This site asks a binder to meet several kinds of chemistry at once. Tyrosine, proline and methionine side chains offer nonpolar surface, while asparagine-bearing loops and scattered charges need polar partners to replace any water they lose. The target was a 4Fe-4S domain-containing protein from Eubacteriaceae, and the binder was an 88-residue minibinder. All structures and binding effects described here came from computation rather than measurement.

Target sequence: MEPIYPTDIYEYLPHSNCKRCGEDNCMAFADKLSKNQANLSSCAPLRLPEQEKNRKAVEALLND

Starting binder: GSIRFFIEIDDDDISVIIAVRTKSERMFMRIANEAARRYRRFVREKGVKQPVRVVIKYDKNIPFGYVSMNFDRNYENEAIEFWNLLRQ

Backbone model:
Amino acid sequence: MEPIYPTDIYEYLPHSNCKRCGEDNCMAFADKLSKNQANLSSCAPLRLPEQEKNRKAVEALLND
Amino acid sequence: GSIRFFIEIDDDDISVIIAVRTKSERMFMRIANEAARRYRRFVREKGVKQPVRVVIKYDKNIPFGYVSMNFDRNYENEAIEFWNLLRQ
Repeated sequence: MEPIYPTDIYEYLPHSNCKRCGEDNCMAFADKLSKNQANLSSCAPLRLPEQEKNRKAVEALLND
Repeated sequence: GSIRFFIEIDDDDISVIIAVRTKSERMFMRIANEAARRYRRFVREKGVKQPVRVVIKYDKNIPFGYVSMNFDRNYENEAIEFWNLLRQ
């Protein structure tokens, strides 16, 4: 299984620095997502209906 | 490798981020240490009165590394200036 790059995931994250996922910033969250060390559902902003395309894009990347 | 620059702004703080896709840990650490050195110097010279906050991580198996350099929210103008300087 080829690893995915955190920057590929990061493109679809909110870049809000809100820390609701428990990470210092969205890059830290993307890094953990790429290593299966975090759950995408922890990003509260991405659960909003208007973010569905971004959420599905990340899900697709994580599913390879 | 690919080097990309980001800035994230929140009500509490700001993260200035360098992300690097490289197989060379040595190259990554050179980039990261230079960025951290510039950050510490910039904070000192601009009179930014806050604790120094730098995160440096590299994973050779991806391969990928990032550097996160933090500013308190009241230093937004300085953070943006620093971000622009890094990109020069």

The binder faced the target with four strands and their loops. Its Glu8, Asp13 and Ser15 met the polar loops around target Asn17 and Asn25, while its Phe6, Ile17, Ala19, Phe64 and Tyr66 gathered around target Met27. Each mutant was built on the parent sequence, meaning the best binder up to that point. Residues belong to the binder unless marked as the target's.

## Mutant 1: positions 13 and 17

If Asp13→Gln and Ile17→Trp were applied to the binder, binding was predicted to go down. In the parent's second strand, Asp13 formed a salt bridge with target Lys19, and Ile17 lay against target Asn25 and Met27. The mutant could not be placed reliably, so the lost charge and the bulky indole were only possible causes. The parent sequence was kept.

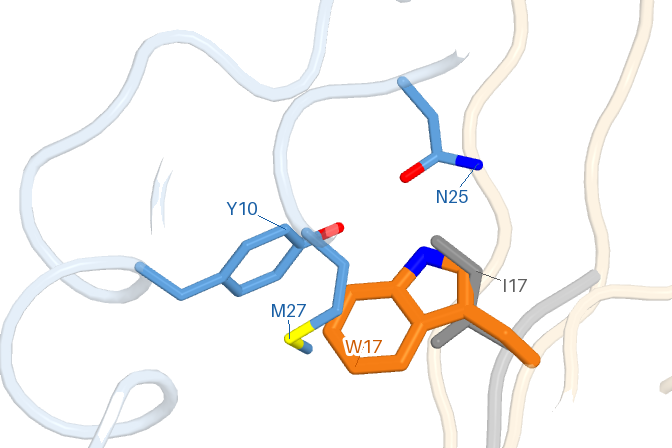
Ile17→Trp laid onto the parent's pose, with the old side chain gray, the new one orange, and target Tyr10, Asn25 and Met27 blue. Dashes in these pictures mark polar contacts in a single prediction; the text follows the consensus of the predictions, so the two can differ.

## Mutant 2: positions 6 and 10

The sequence containing Phe6→Glu and Asp10→Gly was predicted to bind the target far more tightly. On the first strand, Phe6 had touched target Thr7, Tyr10 and Met27, whereas glutamate kept only the tyrosine. In the following loop, glycine largely gave up the contact between Asp10 and target Asn17.

Elsewhere, Glu8 gained a hydrogen bond to the backbone of target Met27 and Arg4 reached target Thr7, although Phe64 left target Tyr5 and Met27. Removing bulk may have let the strand settle better, but neither substitution could be credited alone. This mutant became the parent sequence.

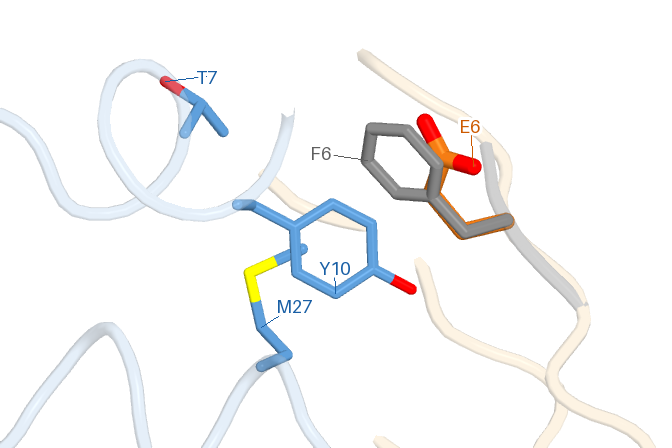
Phe6→Glu beside target Thr7, Tyr10 and Met27.

## Mutant 3: positions 8 and 59

Note: Glu8→Trp with Asp59→Trp was expected to weaken the complex greatly. Glu8 had hydrogen-bonded to target Tyr10 and the backbone of target Cys26 and Met27, while the loop residue Asp59 had paired with target Lys35. No dependable arrangement emerged, plausibly because an indole cannot stand in for either carboxylate. Neither substitution was retained.

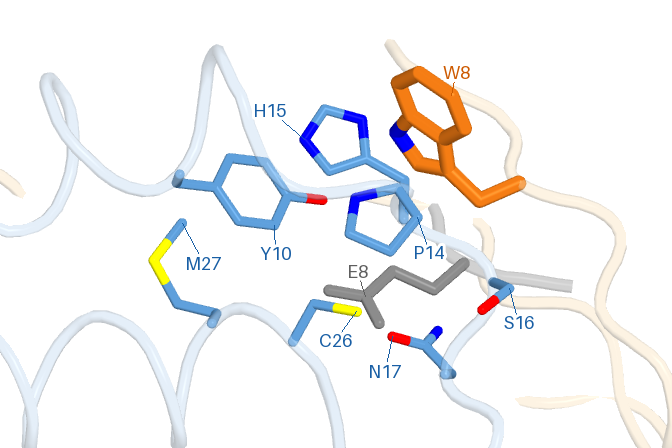
Glu8→Trp among target Tyr10, His15, Asn17, Cys26 and Met27.

## Mutant 4: positions 21 and 59

Upon Arg21→Leu and Asp59→Trp, the complex was predicted to form far less readily. On the second strand, leucine lost the arginine's hydrogen bond to target Tyr5 and only grazed target Thr7. Trp59 lay against target Asp31 and Lys35, but the salt bridges that Lys57 and Asp59 had made to them were gone. The added packing apparently did not repay the polar losses, and the pair was dropped.

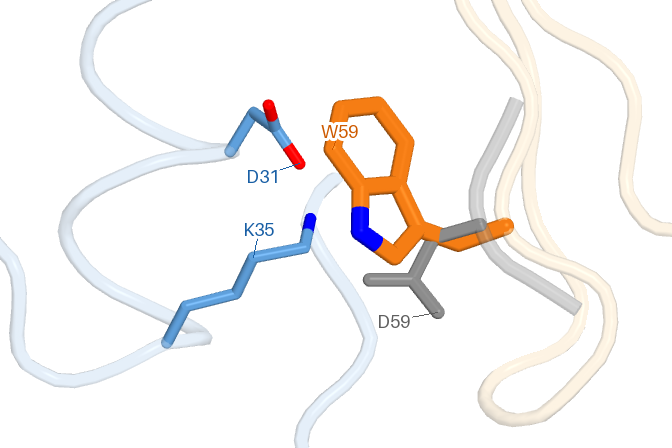
Asp59→Trp next to target Asp31 and Lys35.

## Mutant 5: positions 6 and 10

If Glu6→Phe and Gly10→Asn were introduced, predicted binding fell sharply. Glu6 had rested on target Tyr10, and Gly10 had brushed target Ser16 and Asn17. The mutant's placement was too uncertain to read contacts from. It restored the original ring and an aspartate-sized loop residue, so it probably undid the earlier gain. The parent stood.

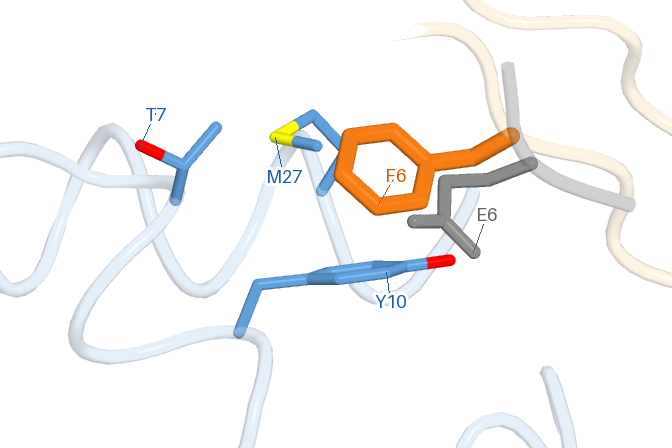
Glu6→Phe with target Thr7, Tyr10 and Met27.

## Mutant 6: positions 10 and 70

The sequence containing Gly10→Asn and Asn70→Phe was modelled as binding much more loosely. Asn10 added a hydrogen bond to the backbone of target Asn17. On the fourth strand, Phe70 reached target Asp24, where asparagine had made no lasting contact. These gains did not explain the result, though the loop may need a backbone shape that glycine adopts more easily. The mutant was set aside.

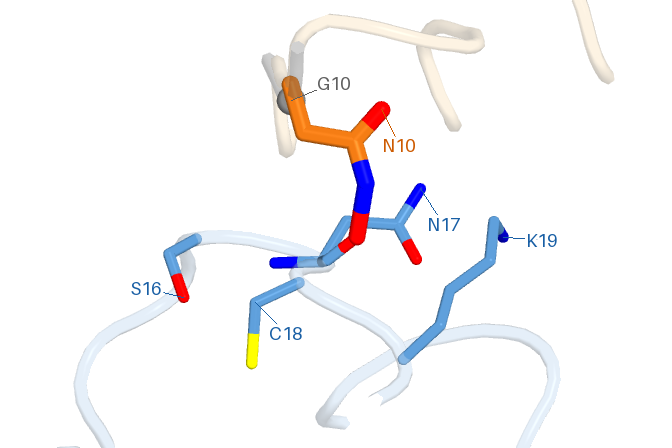
Gly10→Asn near target Ser16, Asn17, Cys18 and Lys19.

## Mutant 7: positions 13 and 57

Note: Asp13→Pro with Lys57→Arg was expected to leave the complex much weaker. Proline kept a backbone hydrogen bond to target Asn17 but lost the side-chain bond to it and the salt bridge to target Lys19. On the third strand, arginine preserved the charge of Lys57 without preserving its pairing with target Asp31. Losing ion pairs in separate regions probably contributed, and the parent was retained.

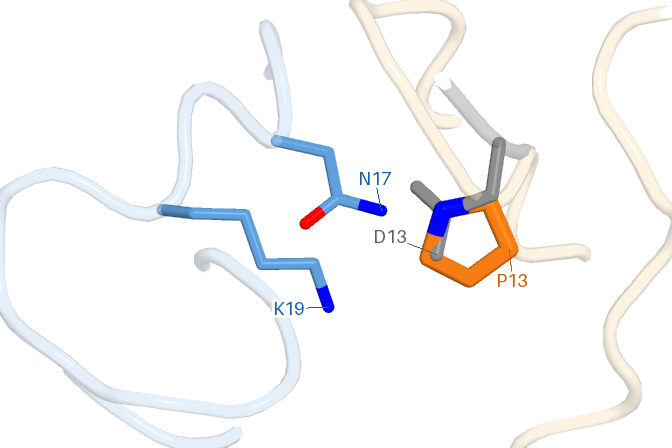
Asp13→Pro beside target Asn17 and Lys19.

## Mutant 8: positions 14 and 63

Upon Ile14→Val and Pro63→Ala, the modelled complex formed less readily. Position 14 only skimmed target Asn17 with either side chain. Alanine kept little of the proline's contact with target Tyr5, and neighbouring Ile62 lost that tyrosine too. This suggested that the proline ring both supplied surface and shaped the loop, although an effect of valine could not be excluded. Neither was carried forward.

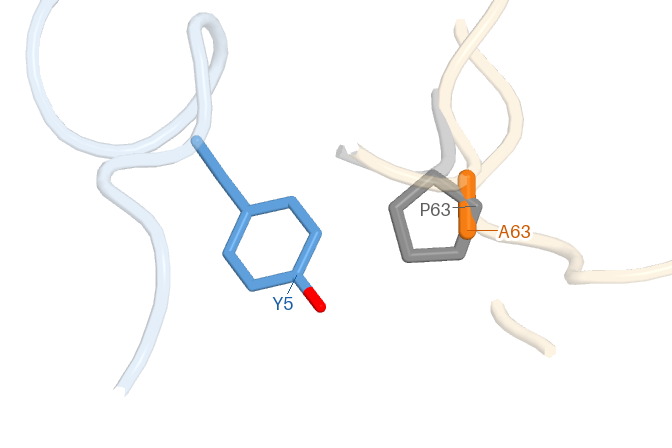
Pro63→Ala next to target Tyr5.

## Mutant 9: positions 8 and 70

If Glu8→Met and Asn70→Leu were applied, binding was expected to drop steeply. Methionine touched the same target residues that glutamate had packed against, but made none of its hydrogen bonds. Position 70 still had no steady partner, and Ile17 slipped off target Asn25. Filling the space at position 8 therefore seemed insufficient without the carboxylate. The parent was unchanged.

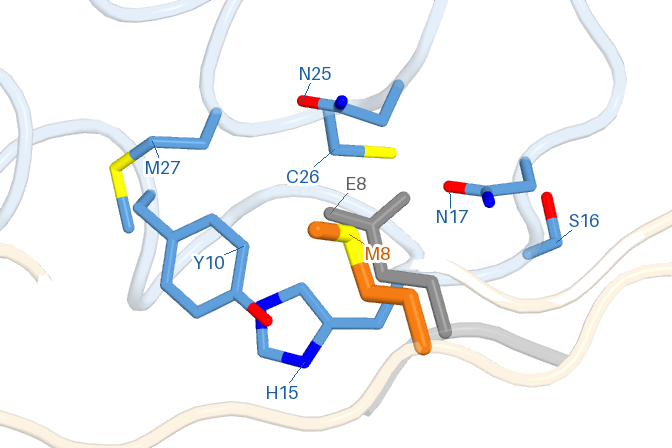
Glu8→Met among target Tyr10, His15, Asn17, Asn25, Cys26 and Met27.

## Mutant 10: positions 9 and 17

The sequence containing Ile9→Asp and Ile17→Met was predicted to bind more loosely. Position 9 remained marginal to the interface, methionine kept the isoleucine's contacts with target Asn25 and Met27, and Ser15 gained a hydrogen bond to target Asn25. The contacts gave no clear reason. Replacing two β-branched residues may have made the strands less stable, and both isoleucines stayed in the parent.

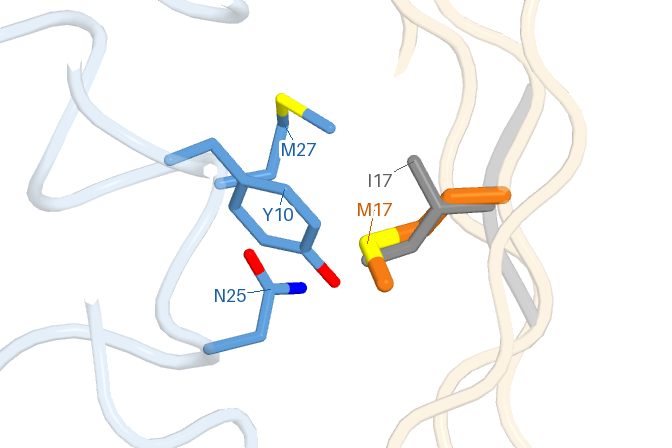
Ile17→Met with target Tyr10, Asn25 and Met27.

## Mutant 11: positions 4 and 64

Note: Arg4→Phe with Phe64→Thr was expected to weaken the complex severely. Arg4 had hydrogen-bonded to the backbone of target Thr7 and paired with target Glu11, while Phe64, on the fourth strand, had covered target Pro6 and Thr7. The mutant found no trustworthy binding position. Losing either the guanidinium or the ring could have been responsible, and the pair was discarded.

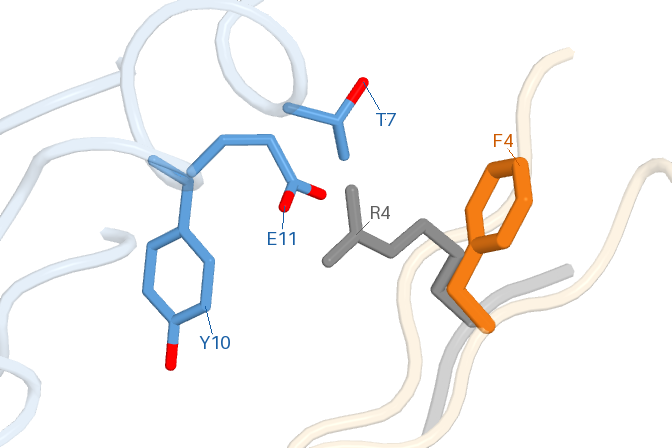
Arg4→Phe superimposed on the parent's pose, near target Thr7, Tyr10 and Glu11.

## Mutant 12: positions 13 and 17

Upon Asp13→His and Ile17→Tyr, the complex was computed to form much less readily. Histidine touched target Asn17 and Asp24, while Asp12 took over the salt bridge to target Lys19. Tyr17 reached target Tyr10 and hydrogen-bonded to target Asn25, but Glu8 lost its bond to the backbone of target Met27. The larger ring may have gained its contacts at its neighbours' expense. The parent was kept.

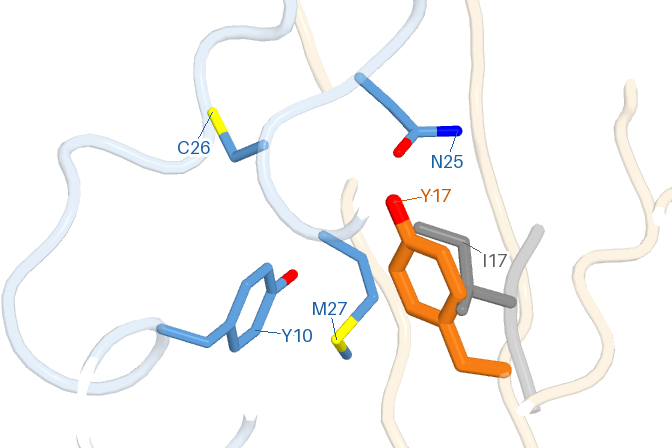
Ile17→Tyr beside target Tyr10, Asn25, Cys26 and Met27.

## Mutant 13: positions 13 and 21

If Asp13→Trp and Arg21→Leu were made together, predicted binding went far down. Tryptophan lay against target Lys19 and Asp24 but lacked the aspartate's side-chain bond to target Asn17, and Asp12 again picked up the salt bridge. Leu21 touched target Tyr5 and Thr7 without hydrogen bonding, and Pro63 lost the tyrosine. Extra nonpolar contact seemed a poor exchange for these polar bonds, and neither substitution was adopted.

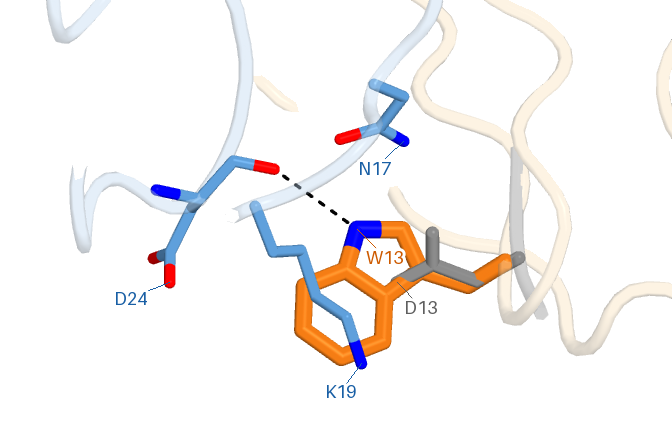
Asp13→Trp with target Asn17, Lys19 and Asp24.

## Mutant 14: positions 8 and 10

The sequence containing Glu8→Leu and Gly10→Gln was expected to bind far more loosely. Its position on the target was unresolved. Leucine cannot accept the hydrogen bonds that Glu8 received from target Tyr10, Cys26 and Met27, and glutamine may have crowded the loop near target Asn17. The parent remained in place.

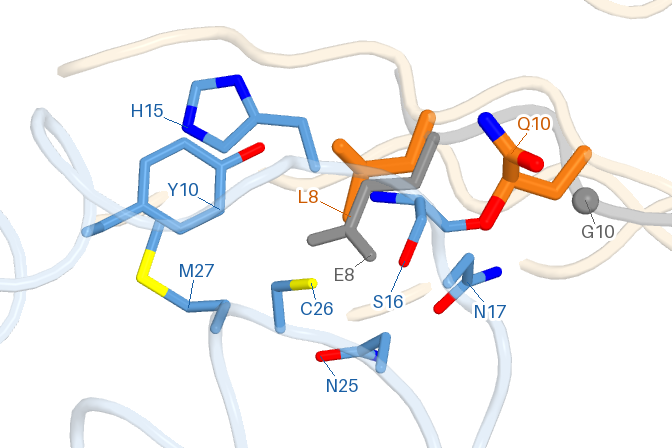
Glu8→Leu and Gly10→Gln near target Tyr10, His15, Ser16, Asn17 and Cys26.

## Mutant 15: positions 6 and 63

Note: Glu6→Lys with Pro63→Val was expected to weaken the complex substantially. Lysine stayed on target Tyr10 and added a salt bridge to target Glu11, but Arg4 lost its packing against target Thr7. Valine, like alanine before it, scarcely reached target Tyr5, and Ile62 again lost that contact. The new ion pair apparently could not offset these losses, so the mutant went no further.

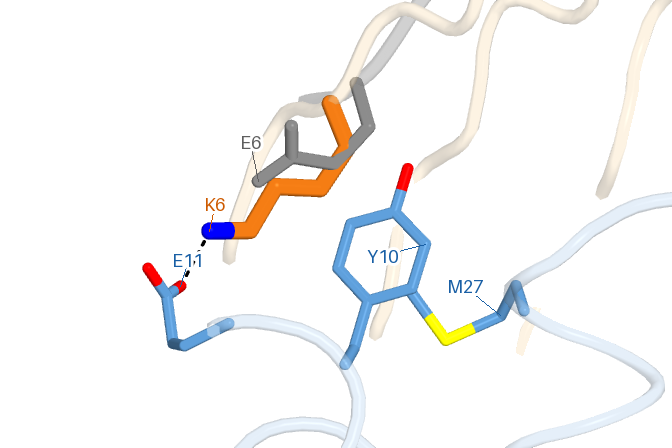
Glu6→Lys beside target Tyr10, Glu11 and Met27.

## Mutant 16: positions 6 and 64

Upon Glu6→Lys and Phe64→Asn, the predicted complex formed far less readily. This time lysine touched only target Tyr10, and Arg4 lost its salt bridge to target Glu11, perhaps disturbed by the nearby positive charge. Asn64 kept target Pro6 but not Thr7, and Tyr66 came away from target Ala28. Either substitution could have loosened this region, and both were rejected.

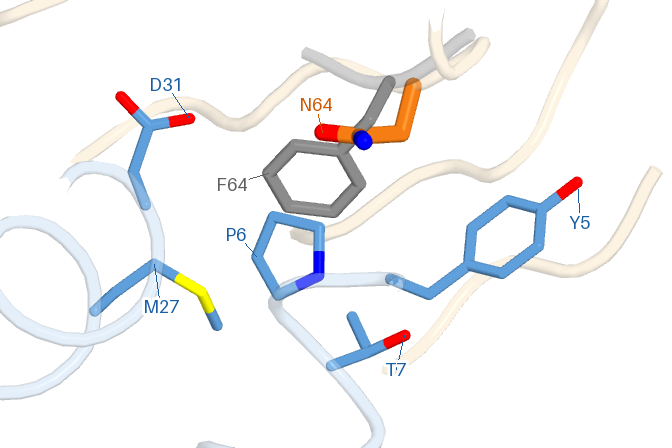
Phe64→Asn with target Tyr5, Pro6, Thr7, Met27 and Asp31.

## Mutant 17: positions 21 and 64

If Arg21→Ile and Phe64→Val were applied, computed binding declined steeply. The parent's arginine and phenylalanine had together spanned target Tyr5, Pro6 and Thr7. The shorter, branched replacements may have been unable to reach this stretch, but there was no reliable model of the complex to confirm it. The parent was retained.

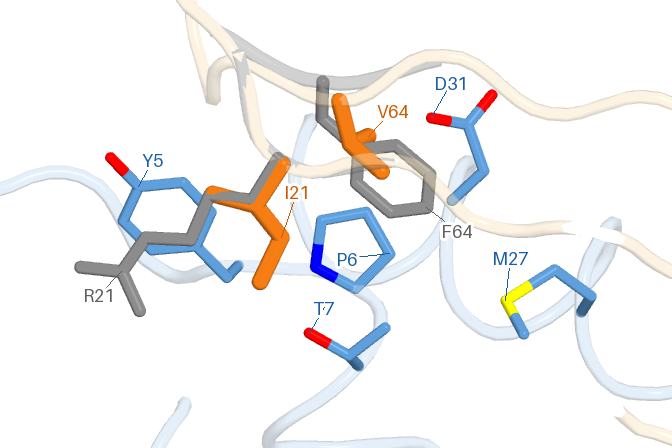
Phe64→Val and Arg21→Ile overlaid on the parent's pose, near target Tyr5, Pro6 and Thr7.

## Mutant 18: positions 6 and 62

The sequence containing Glu6→Ala and Ile62→Leu was predicted to bind more tightly. Alanine still touched target Tyr10, and Arg4 now lay against that ring too, possibly using the vacated space. Leu62 kept the isoleucine's contacts with target Tyr5 and Pro6, reached target Pro3, and hydrogen-bonded through its backbone to target Tyr5. Phe64 also regained that tyrosine.

Moving the side-chain branch away from the backbone may have let the loop sit closer, although the two substitutions were not tested separately. This mutant became the parent sequence.

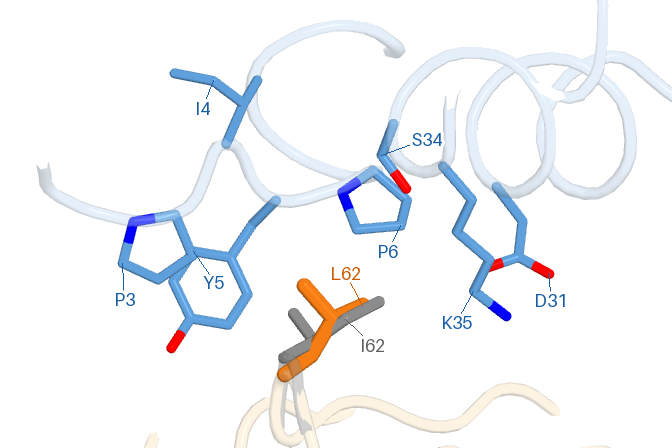
Ile62→Leu among target Pro3, Ile4, Tyr5, Pro6 and Lys35.

## Mutant 19: positions 8 and 10

Note: Glu8→Asp with Gly10→Phe was expected to weaken the complex greatly. No clear binding arrangement was obtained. Aspartate kept the charge but, being a methylene shorter, may have fallen short of target Tyr10 and the backbone of target Cys26 and Met27. Phenylalanine could equally have disrupted the loop beside target Ser16 and Asn17. Neither was kept.

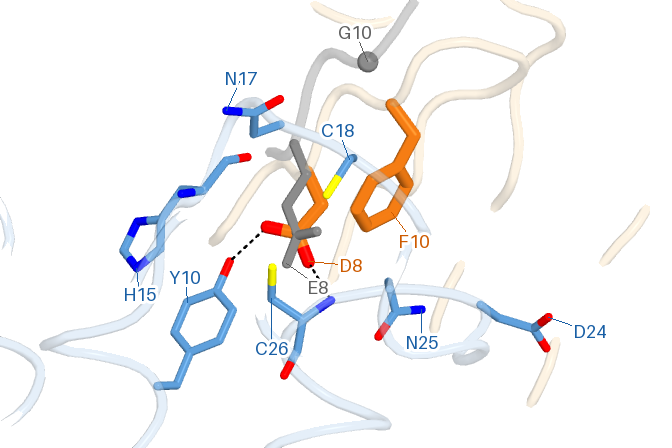
Glu8→Asp and Gly10→Phe with target Tyr10, His15, Asn17, Asn25 and Cys26.

## The resulting design

Best binder sequence: GSIRFAIEIGDDDISVIIAVRTKSERMFMRIANEAARRYRRFVREKGVKQPVRVVIKYDKNLPFGYVSMNFDRNYENEAIEFWNLLRQ

This design carried Phe6→Ala, Asp10→Gly and Ile62→Leu relative to the start. It was predicted to bind far better, and its interface was modelled with confidence.

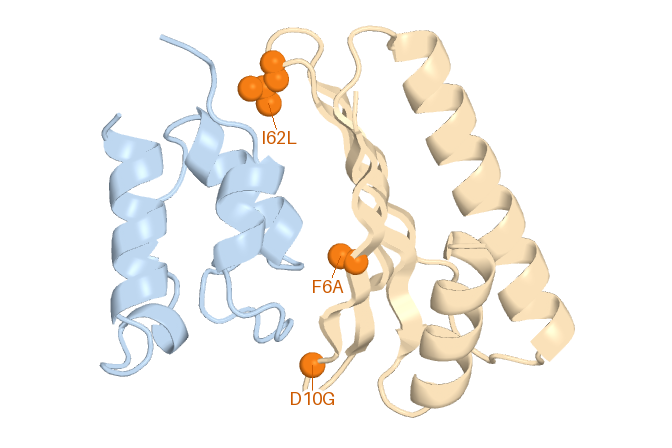
The whole final complex, with the target pale blue, the binder pale orange, and side chains that differ from the start as orange spheres.

## What this target wants

Because substitutions came in pairs, preferences at single positions remained inferences. The predictions favored a polar core of Glu8, hydrogen-bonded to target Tyr10 and the backbone of target Cys26 and Met27, together with Asp13 at target Asn17 and Lys19. Nearby they favored small residues, alanine at position 6 and glycine at position 10.

The preferred nonpolar surface placed Ile17 against target Met27, alongside the unvaried Ala19 and Tyr66, and laid Leu62, Pro63 and Phe64 over the target stretch from Pro3 to Thr7. Around these, the best model kept Arg21 on target Tyr5 and paired Arg4, Lys57 and Asp59 with target Glu11, Asp31 and Lys35, respectively.

The predictions argued against replacing or shortening Glu8, adding a side chain at position 10, putting lysine or phenylalanine at position 6, enlarging Ile17, or removing the rings at positions 63 and 64. They also disfavored trading well-placed charged residues for hydrophobic ones, even when the replacement touched more of the target.